Fitting a helical minibinder to a DUF1330 protein

The target is a DUF1330 domain-containing protein from Alphaproteobacteria, and the chain shown may be one domain of it.

Target sequence: MKAIVFFLAFLVAAKLGYQEYLFRIAAQDAMIAAYRDRAAQACQKDSRGVLLGISPLSWSNPASIRLQIGKGGVDVYFWQVDDERWAARYRNPYLLLSAGQRNGSVHCEYDIVNAQASITRM

Starting design: PLISTRDFKRIIKRIQKHDPEAYIVKRRLRKKFREEIKEDIEDFKKLVKKIIKYLKKKGASKKIIKKIIRIAKRFLKIMKKRAA

Folding the sequences together gives this model.
């Protein structure tokens, strides 16, 4: 009797956890789908890609796209919430477009809040 | 690298003030997730019915069957709330 109750409780917990996981995947995919074209266009307009030898068409069909909260390369600690750069480091959503592994660590960061792209080398 | 549900809601709330596309993302996600949950609810109901039938065949007490039904009703309530 106790074993059956614990088994059902475990199944309920596993099901709820699985639904949460599915929601997170769907949310990421929905954000990427909604902003993919905007990010590609913004990345194509950035002249730094051409200067680095990356075809503008690479951003329309990137090797990978992922959603990230915050960006690297900003030297701000998490307790410095009054710093003007804090949101860019810790809160703003970005689409990261990769041109491919043969292009090294070059990627395009698209700031969804500000609708701005930045091409960087990792 | 999956964003949390809390972070997603915060991002949508922030963007929605400036970009109507955020509302479309929220609506599209709700439609897709609702359909999947409705299928899960029906599958769960079928599973519970099979478990109860099996337990009755094995001579399980009425007390145990009532407890399983109560747990199943709680889970269904949670799933229906998430589908809304």

All structures and binding outcomes here are estimates from computed models, and none has been measured.

The starting design is an 84-residue, three-helix minibinder that follows the target's long N-terminal helical stretch. Its third helix lies along the greasy beginning of that stretch, from target M1 to L16, and its second helix runs past target K15, F23 and A34. Its first helix and the preceding loop touch the target around F23 and reach across to strand residues L67, I69 and P93. Binder D19, D40 and R82 form salt bridges with target R38, K15 and E20, respectively. Every change below is made in the binder, on the best design so far, called the current lead.

Candidate 1. The changes L2->N, L29->P, I68->V and R82->A are predicted to weaken binding sharply. In the starting design, binder L2 lies against target Y21, R24 and I25, L29 against A26 and A27, and I68 against I4, while R82 pairs with E20. The candidate has no reliable pose to compare. Proline lacks the backbone NH that a helix needs, so disruption of the second helix is plausible, though unproven.

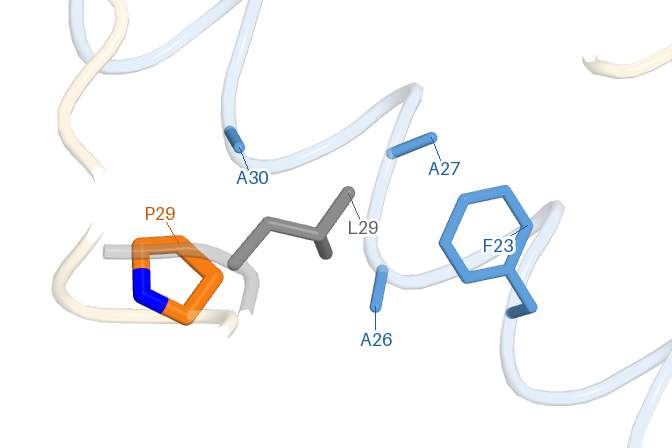
L29->P near target F23, A26, A27 and A30, with the variant laid onto the earlier pose, the old side chain gray, the new one orange and target residues blue. Throughout, dashed lines are the polar contacts of just the one model drawn; the text goes by what most predictions agree on, which may be fewer bonds.

Candidate 2. Combining L2->N, F8->M, D40->N and F75->M leaves predicted binding about the same, and the starting design stays. Binder N2 lets go of the target, and N40 still touches target K15 without the salt bridge. In the first helix, M8 trades target F23 and M31 for Q28 and L67, while M75 in the third spreads from V12 to L8 and A9. The flexible methionines may make up for the losses.

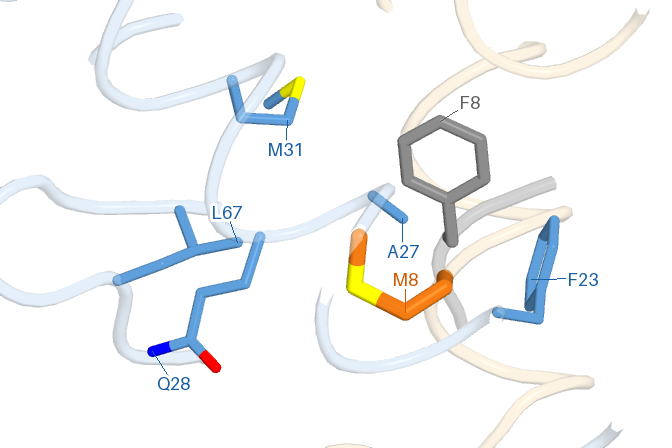
F8->M among target F23, A27, Q28, M31 and L67.

Candidate 3. On its own, R10->Y is predicted to weaken binding. Binder R10, in the first helix, sits near target R91, so removing a positive charge might seem helpful. Yet the tyrosine variant cannot be placed with confidence. The contacts do not explain the loss, which cautions against judging a residue by charge alone.

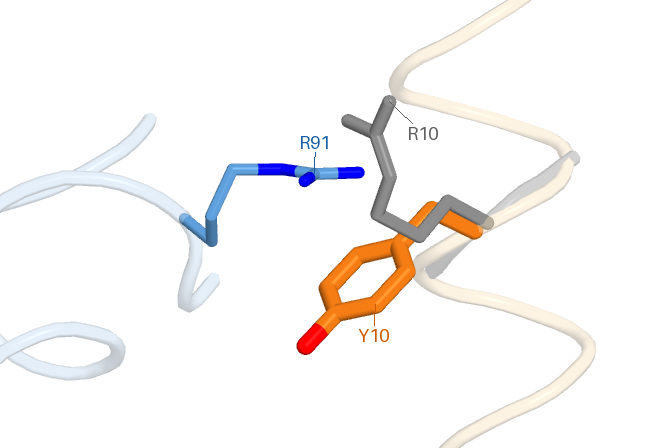
R10->Y beside target R91.

Candidate 4. With I11->V, D19->Y and I64->T, predicted binding weakens. Binder I11 had rested on target I69 and P93, and I64 on M1. In the loop after the first helix, binder D19 had hydrogen-bonded to target Y35 and paired with R38. Tyrosine cannot supply that charge, and the other changes reduce hydrophobic surface, but no dependable pose shows which matters.

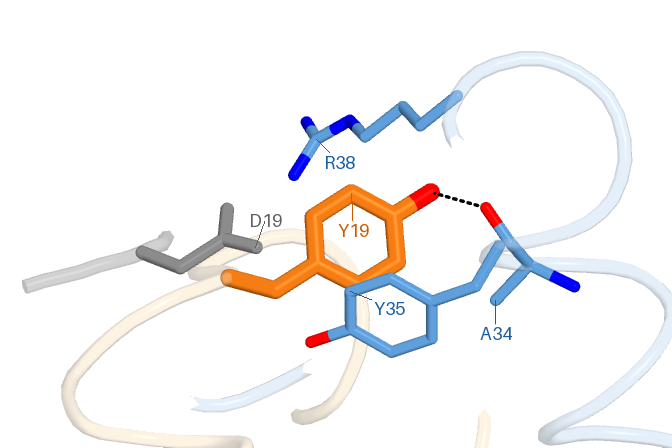
D19->Y near target A34, Y35 and R38.

Candidate 5. The set I12->A, R14->L, D40->P and R82->V is predicted to weaken binding. Binder I12 only grazed target M31, but R14 hydrogen-bonded to N92, and D40 and R82 paired with K15 and E20. The new side chains can make none of these polar interactions, and proline may distort the second helix. The pose is too uncertain to separate these effects.

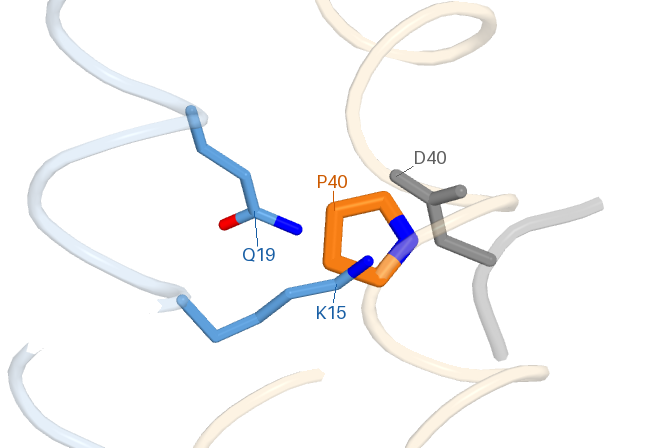
D40->P near target K15 and Q19, with the variant laid onto the earlier pose.

Candidate 6. Weaker binding is predicted for I3->W, R10->Y and R14->N. Binder I3 had fitted against target strand residues L67 and I69, where tryptophan may be too bulky, and asparagine may fall short of R14's partner, target N92. No clear pose emerges, and R10->Y was already unfavorable alone, so neither companion can be blamed.

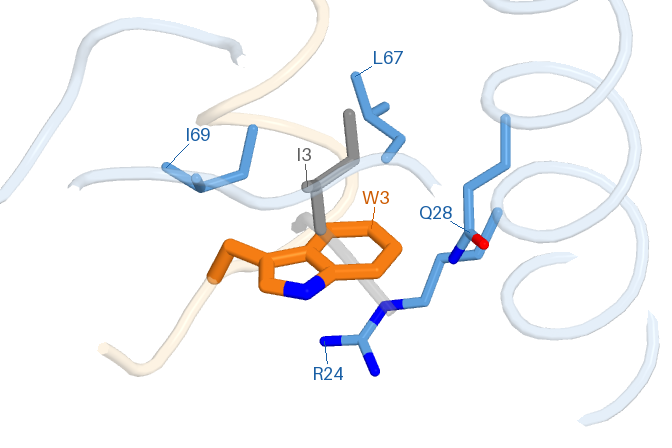
I3->W among target R24, Q28, L67 and I69.

Candidate 7. The single change L29->V is predicted to strengthen binding, and this becomes the current lead. In the second helix, binder V29 keeps leucine's contacts with target A26 and A27 and adds F23. Elsewhere, binder L2 reaches target Q28, R14 touches V113, and R10 hydrogen-bonds to the backbone of R91. Alanines make a shallow surface, and a shorter side chain probably lets the binder settle against it more snugly.

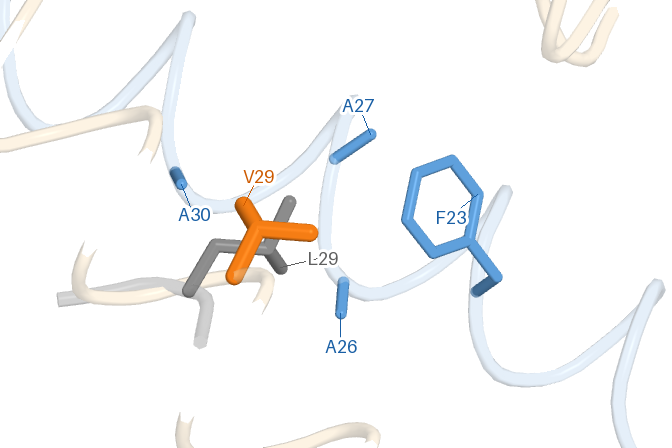
L29->V against target F23, A26, A27 and A30.

Candidate 8. Three changes in the first helix, T5->F, K9->L and R14->E, are predicted to weaken binding greatly. Binder F5 still touches target F23 but cannot make threonine's hydrogen bond to E20. Binder E14 keeps target V113 and loses the bond to N92, while position 9 has no lasting contact either way. Binder V25 and V29 also slip off target M31 and A26, suggesting a shifted fit, perhaps forced by the new ring.

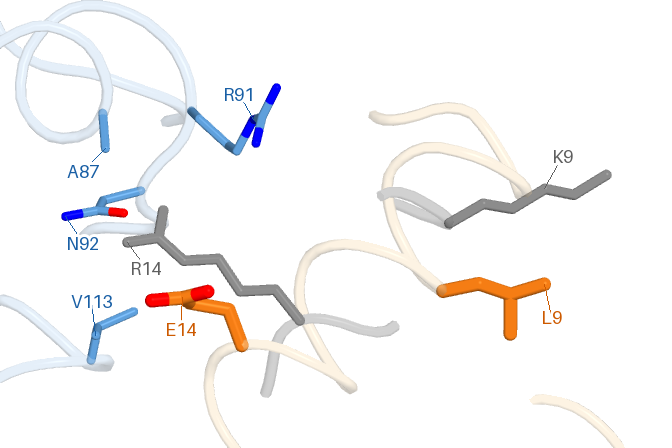
R14->E and K9->L, shown with target A87, R91, N92 and V113.

Candidate 9. Together, R14->E, F33->H and K80->E are predicted to strengthen binding, giving a new current lead. Binder E14 gives up target N92 and V113, and position 80 in the third helix stays out of contact. In the second helix, H33 covers target Q19 and F23 as phenylalanine did, with a more polar ring that may suit the glutamine. New backbone hydrogen bonds link binder L2 to target R24, and I3 to R24 and Q28. No single change can claim the gain, but R14->E alone seems unlikely to explain candidate 8.

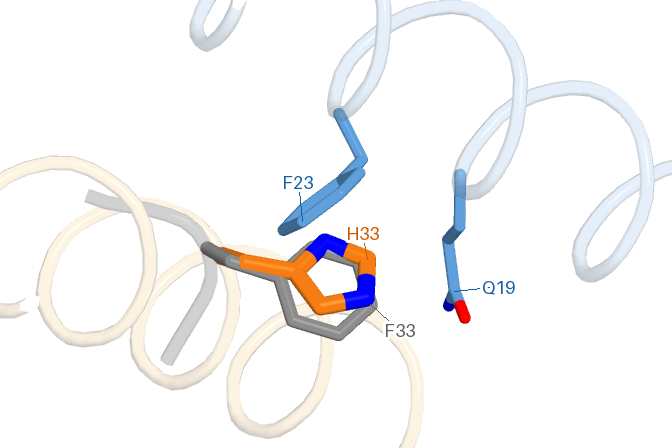
F33->H against target Q19 and F23.

Candidate 10. Changing only L2->H is predicted to weaken binding. Binder L2 had spread over target Y21, R24, I25 and Q28. Histidine keeps Y21 and hydrogen-bonds to Q28, but the backbone bonds from binder positions 2 and 3 disappear. Leucine seems to hold the N-terminal loop in place for these bonds, which may be why it was easier to replace in candidate 2, before they appeared.

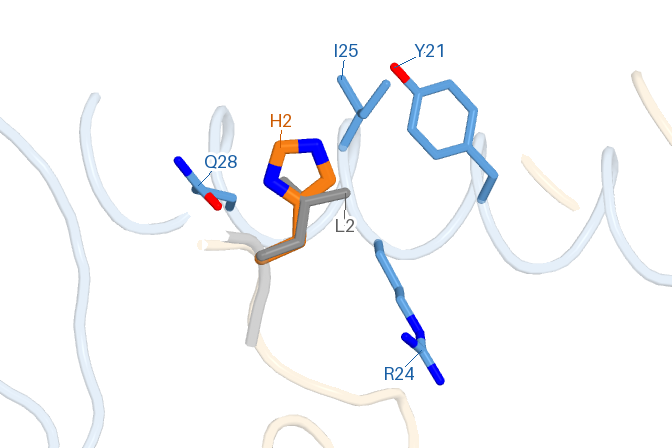
L2->H among target Y21, R24, I25 and Q28.

Candidate 11. Trimming I37->V makes little difference to predicted binding and is not kept. Both side chains reach from the second helix to target Q19. Binder I3 loses its backbone bond to target Q28, and D40 its packing on Q19, at no evident cost. The extra carbon of isoleucine appears to add little beside this polar residue.

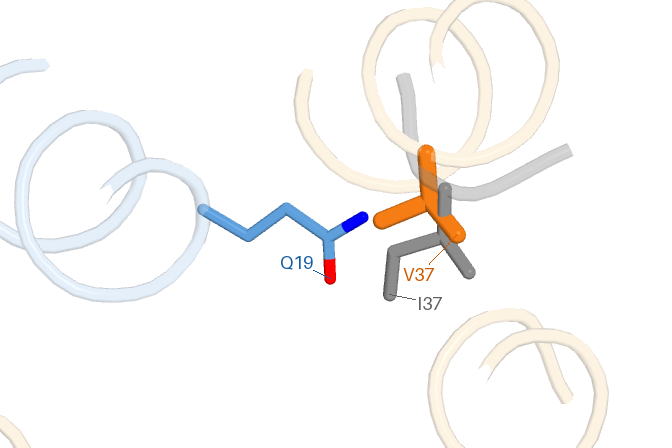
I37->V beside target Q19.

Candidate 12. Stronger binding is predicted for E36->R, which becomes the current lead. Binder E36, in the second helix, only leaned on target L22. Arginine preserves that contact and adds a hydrogen bond to target Q19. Its long chain and hydrogen-donating tip seem well matched to a spot where leucine lies next to glutamine.

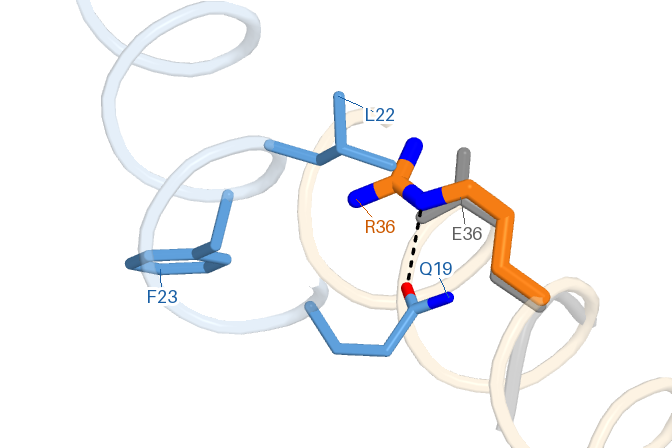
E36->R near target Q19, L22 and F23.

Candidate 13. Applying D7->S, I12->M, D40->N and F44->M is predicted to weaken binding markedly. Binder S7 loses target I69, and position 12 still only brushes M31. In the second helix, N40 hydrogen-bonds to target K15 in place of the salt bridge, and M44 moves from L8 and V12 to L11. The backbone bonds of binder L2 and I3 vanish too. Since D40->N was tolerated in candidate 2, lost packing at positions 7 and 44 is a reasonable suspect.

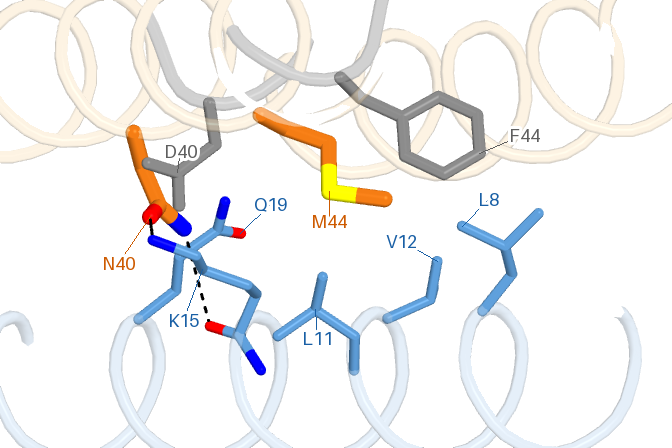
D40->N and F44->M along target L8, L11, V12, K15 and Q19.

Candidate 14. The combination I15->L, I64->E, I71->Q and F75->L is predicted to strengthen binding and takes over as the current lead. In the first helix, binder L15 adds target Y35 and V113 to its contact with I112. Along the third, E64 sits more firmly on target M1, Q71 keeps V5, and L75 covers L8, A9 and V12 as phenylalanine did. Polar side chains can evidently pack here, presumably through their carbon stems. The wider reach of L15 may drive the gain, but it is not tested alone.

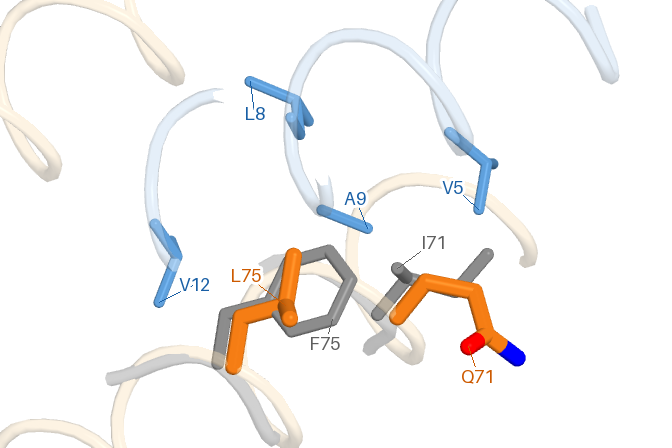
F75->L and I71->Q against target V5, L8, A9 and V12.

Candidate 15. Predicted binding weakens steeply with L2->W, I11->A, D40->N and R82->I. Binder W2 abandons the target Y21, R24 and I25 patch, and N40 keeps only a touch on K15, losing the salt bridge and the bond to Q19. Binder A11 still meets target P93 and gains I69, and I82 stays on L16. Binder I3 and R10 lose hydrogen bonds to target Q28 and R91. As in candidate 10, a loosened N-terminal loop may contribute.

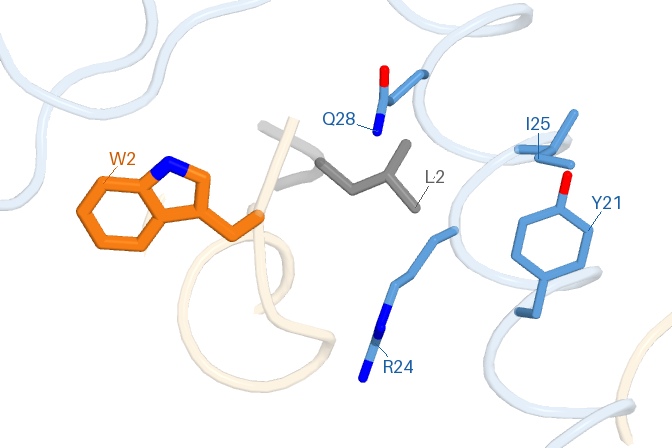
L2->W near target Y21, R24, I25 and Q28.

Candidate 16. The changes D19->P, R36->I and L55->Y are predicted to weaken binding. Binder P19 loses both target Y35 and R38, while I36 retains L22 but cannot hydrogen-bond to Q19. Further along the second helix, Y55 adds target M1 to its contact with I4, and binder E21 takes up a salt bridge with R38. These gains apparently fail to repay the lost polar contacts.

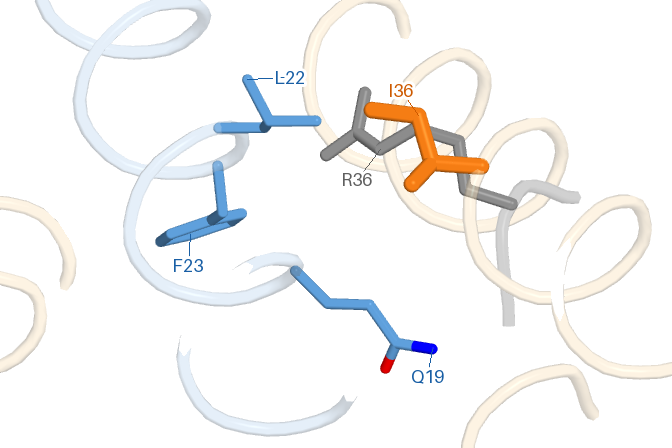
R36->I near target Q19, L22 and F23.

Candidate 17. With E14->R, K67->E, I68->V and Q71->V, predicted binding is essentially unchanged, and the current lead stands. Binder E14, which has come to pair with target R91, gives way to an arginine that contacts N92 and V113, so either charge finds partners. In the third helix, position 67 remains off the interface, V68 only skims target M1, I4 and L8, and V71 keeps V5. Binder R36 loses its bond to target Q19, so that bond is not indispensable in this combination.

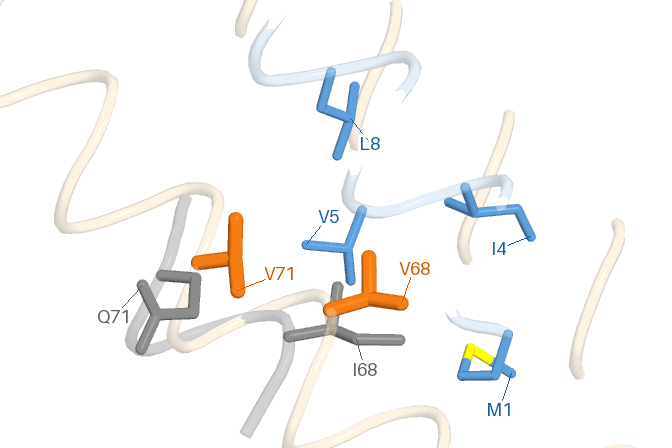
I68->V and Q71->V along target M1, I4, V5 and L8.

Candidate 18. Alone, D40->V has no clear effect on predicted binding and is not carried forward. Binder D40 had a salt bridge to target K15 and a hydrogen bond to Q19. Valine simply rests against both, and binder M79 gains a contact with target L16. Packing seems able to replace this charge pair, so its loss is unlikely to be the whole explanation for candidates 13 and 15.

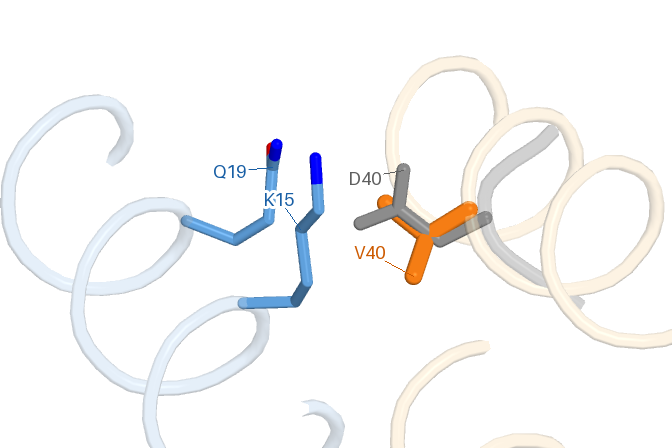
D40->V beside target K15 and Q19.

Candidate 19. By itself, D19->M is predicted to weaken binding severely. Binder M19 still touches target Y35 but loses the hydrogen bond to it and the salt bridge with R38, and binder E21 leaves target A34. Here packing is no substitute. A short carboxylate serving both a hydroxyl and an arginine probably anchors the loop, which also fits the results with tyrosine and proline.

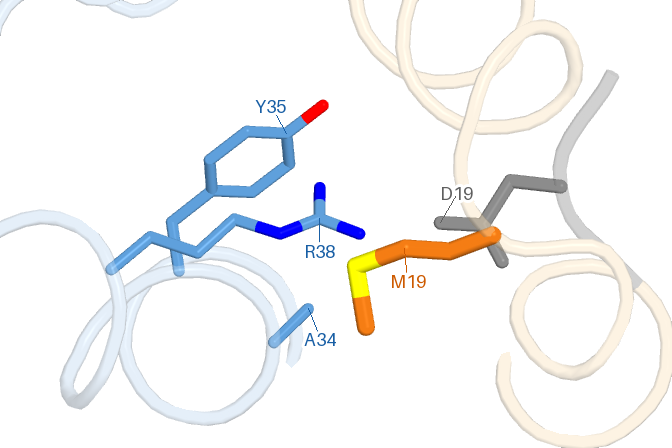
D19->M near target A34, Y35 and R38, with the old binder laid onto the new pose.

The best design overall is candidate 14, with a confidently modelled interface and far stronger predicted binding than the start. It carries L29->V, R14->E, F33->H, K80->E, E36->R, I15->L, I64->E, I71->Q and F75->L.

Final design: PLISTRDFKRIIKELQKHDPEAYIVKRRVRKKHRERIKEDIEDFKKLVKKIIKYLKKKGASKKEIKKIIRQAKRLLKIMEKRAA

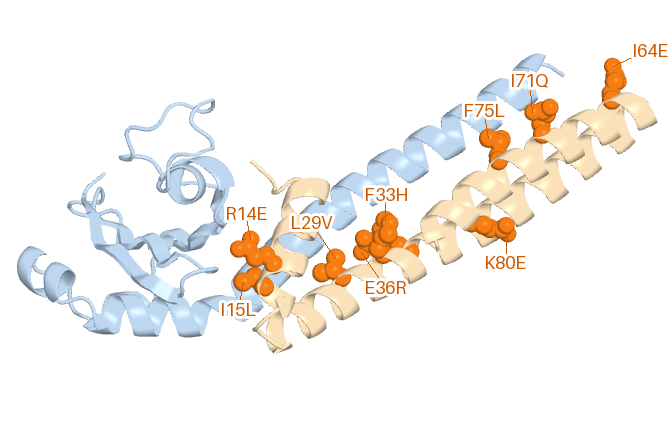
The whole final complex, with the target pale blue, the binder pale orange and side chains that differ from the start shown as orange spheres.

The predictions favor a binder that covers the target's long helical stretch with well-fitted hydrophobic side chains and secures it with selected polar contacts. Single changes give the clearest guidance. They support aspartate at binder position 19 for target Y35 and R38, leucine at 2 for the patch around R24, compact valine at 29 for F23 and A27, arginine at 36 for Q19 and L22, and arginine over tyrosine at 10 beside R91.

Grouped changes suggest, less firmly, keeping threonine at binder position 5 for target E20, isoleucine at 3 for the strands, leucine at 15 for Y35, I112 and V113, and hydrophobic cover from 44 and 75 over L8 and V12. Binder positions 14, 37, 40 and 71 allow more choice. The models argue against removing the carboxylate at 19 and, more tentatively, against large rings near the binder's N-terminus and proline in its second helix.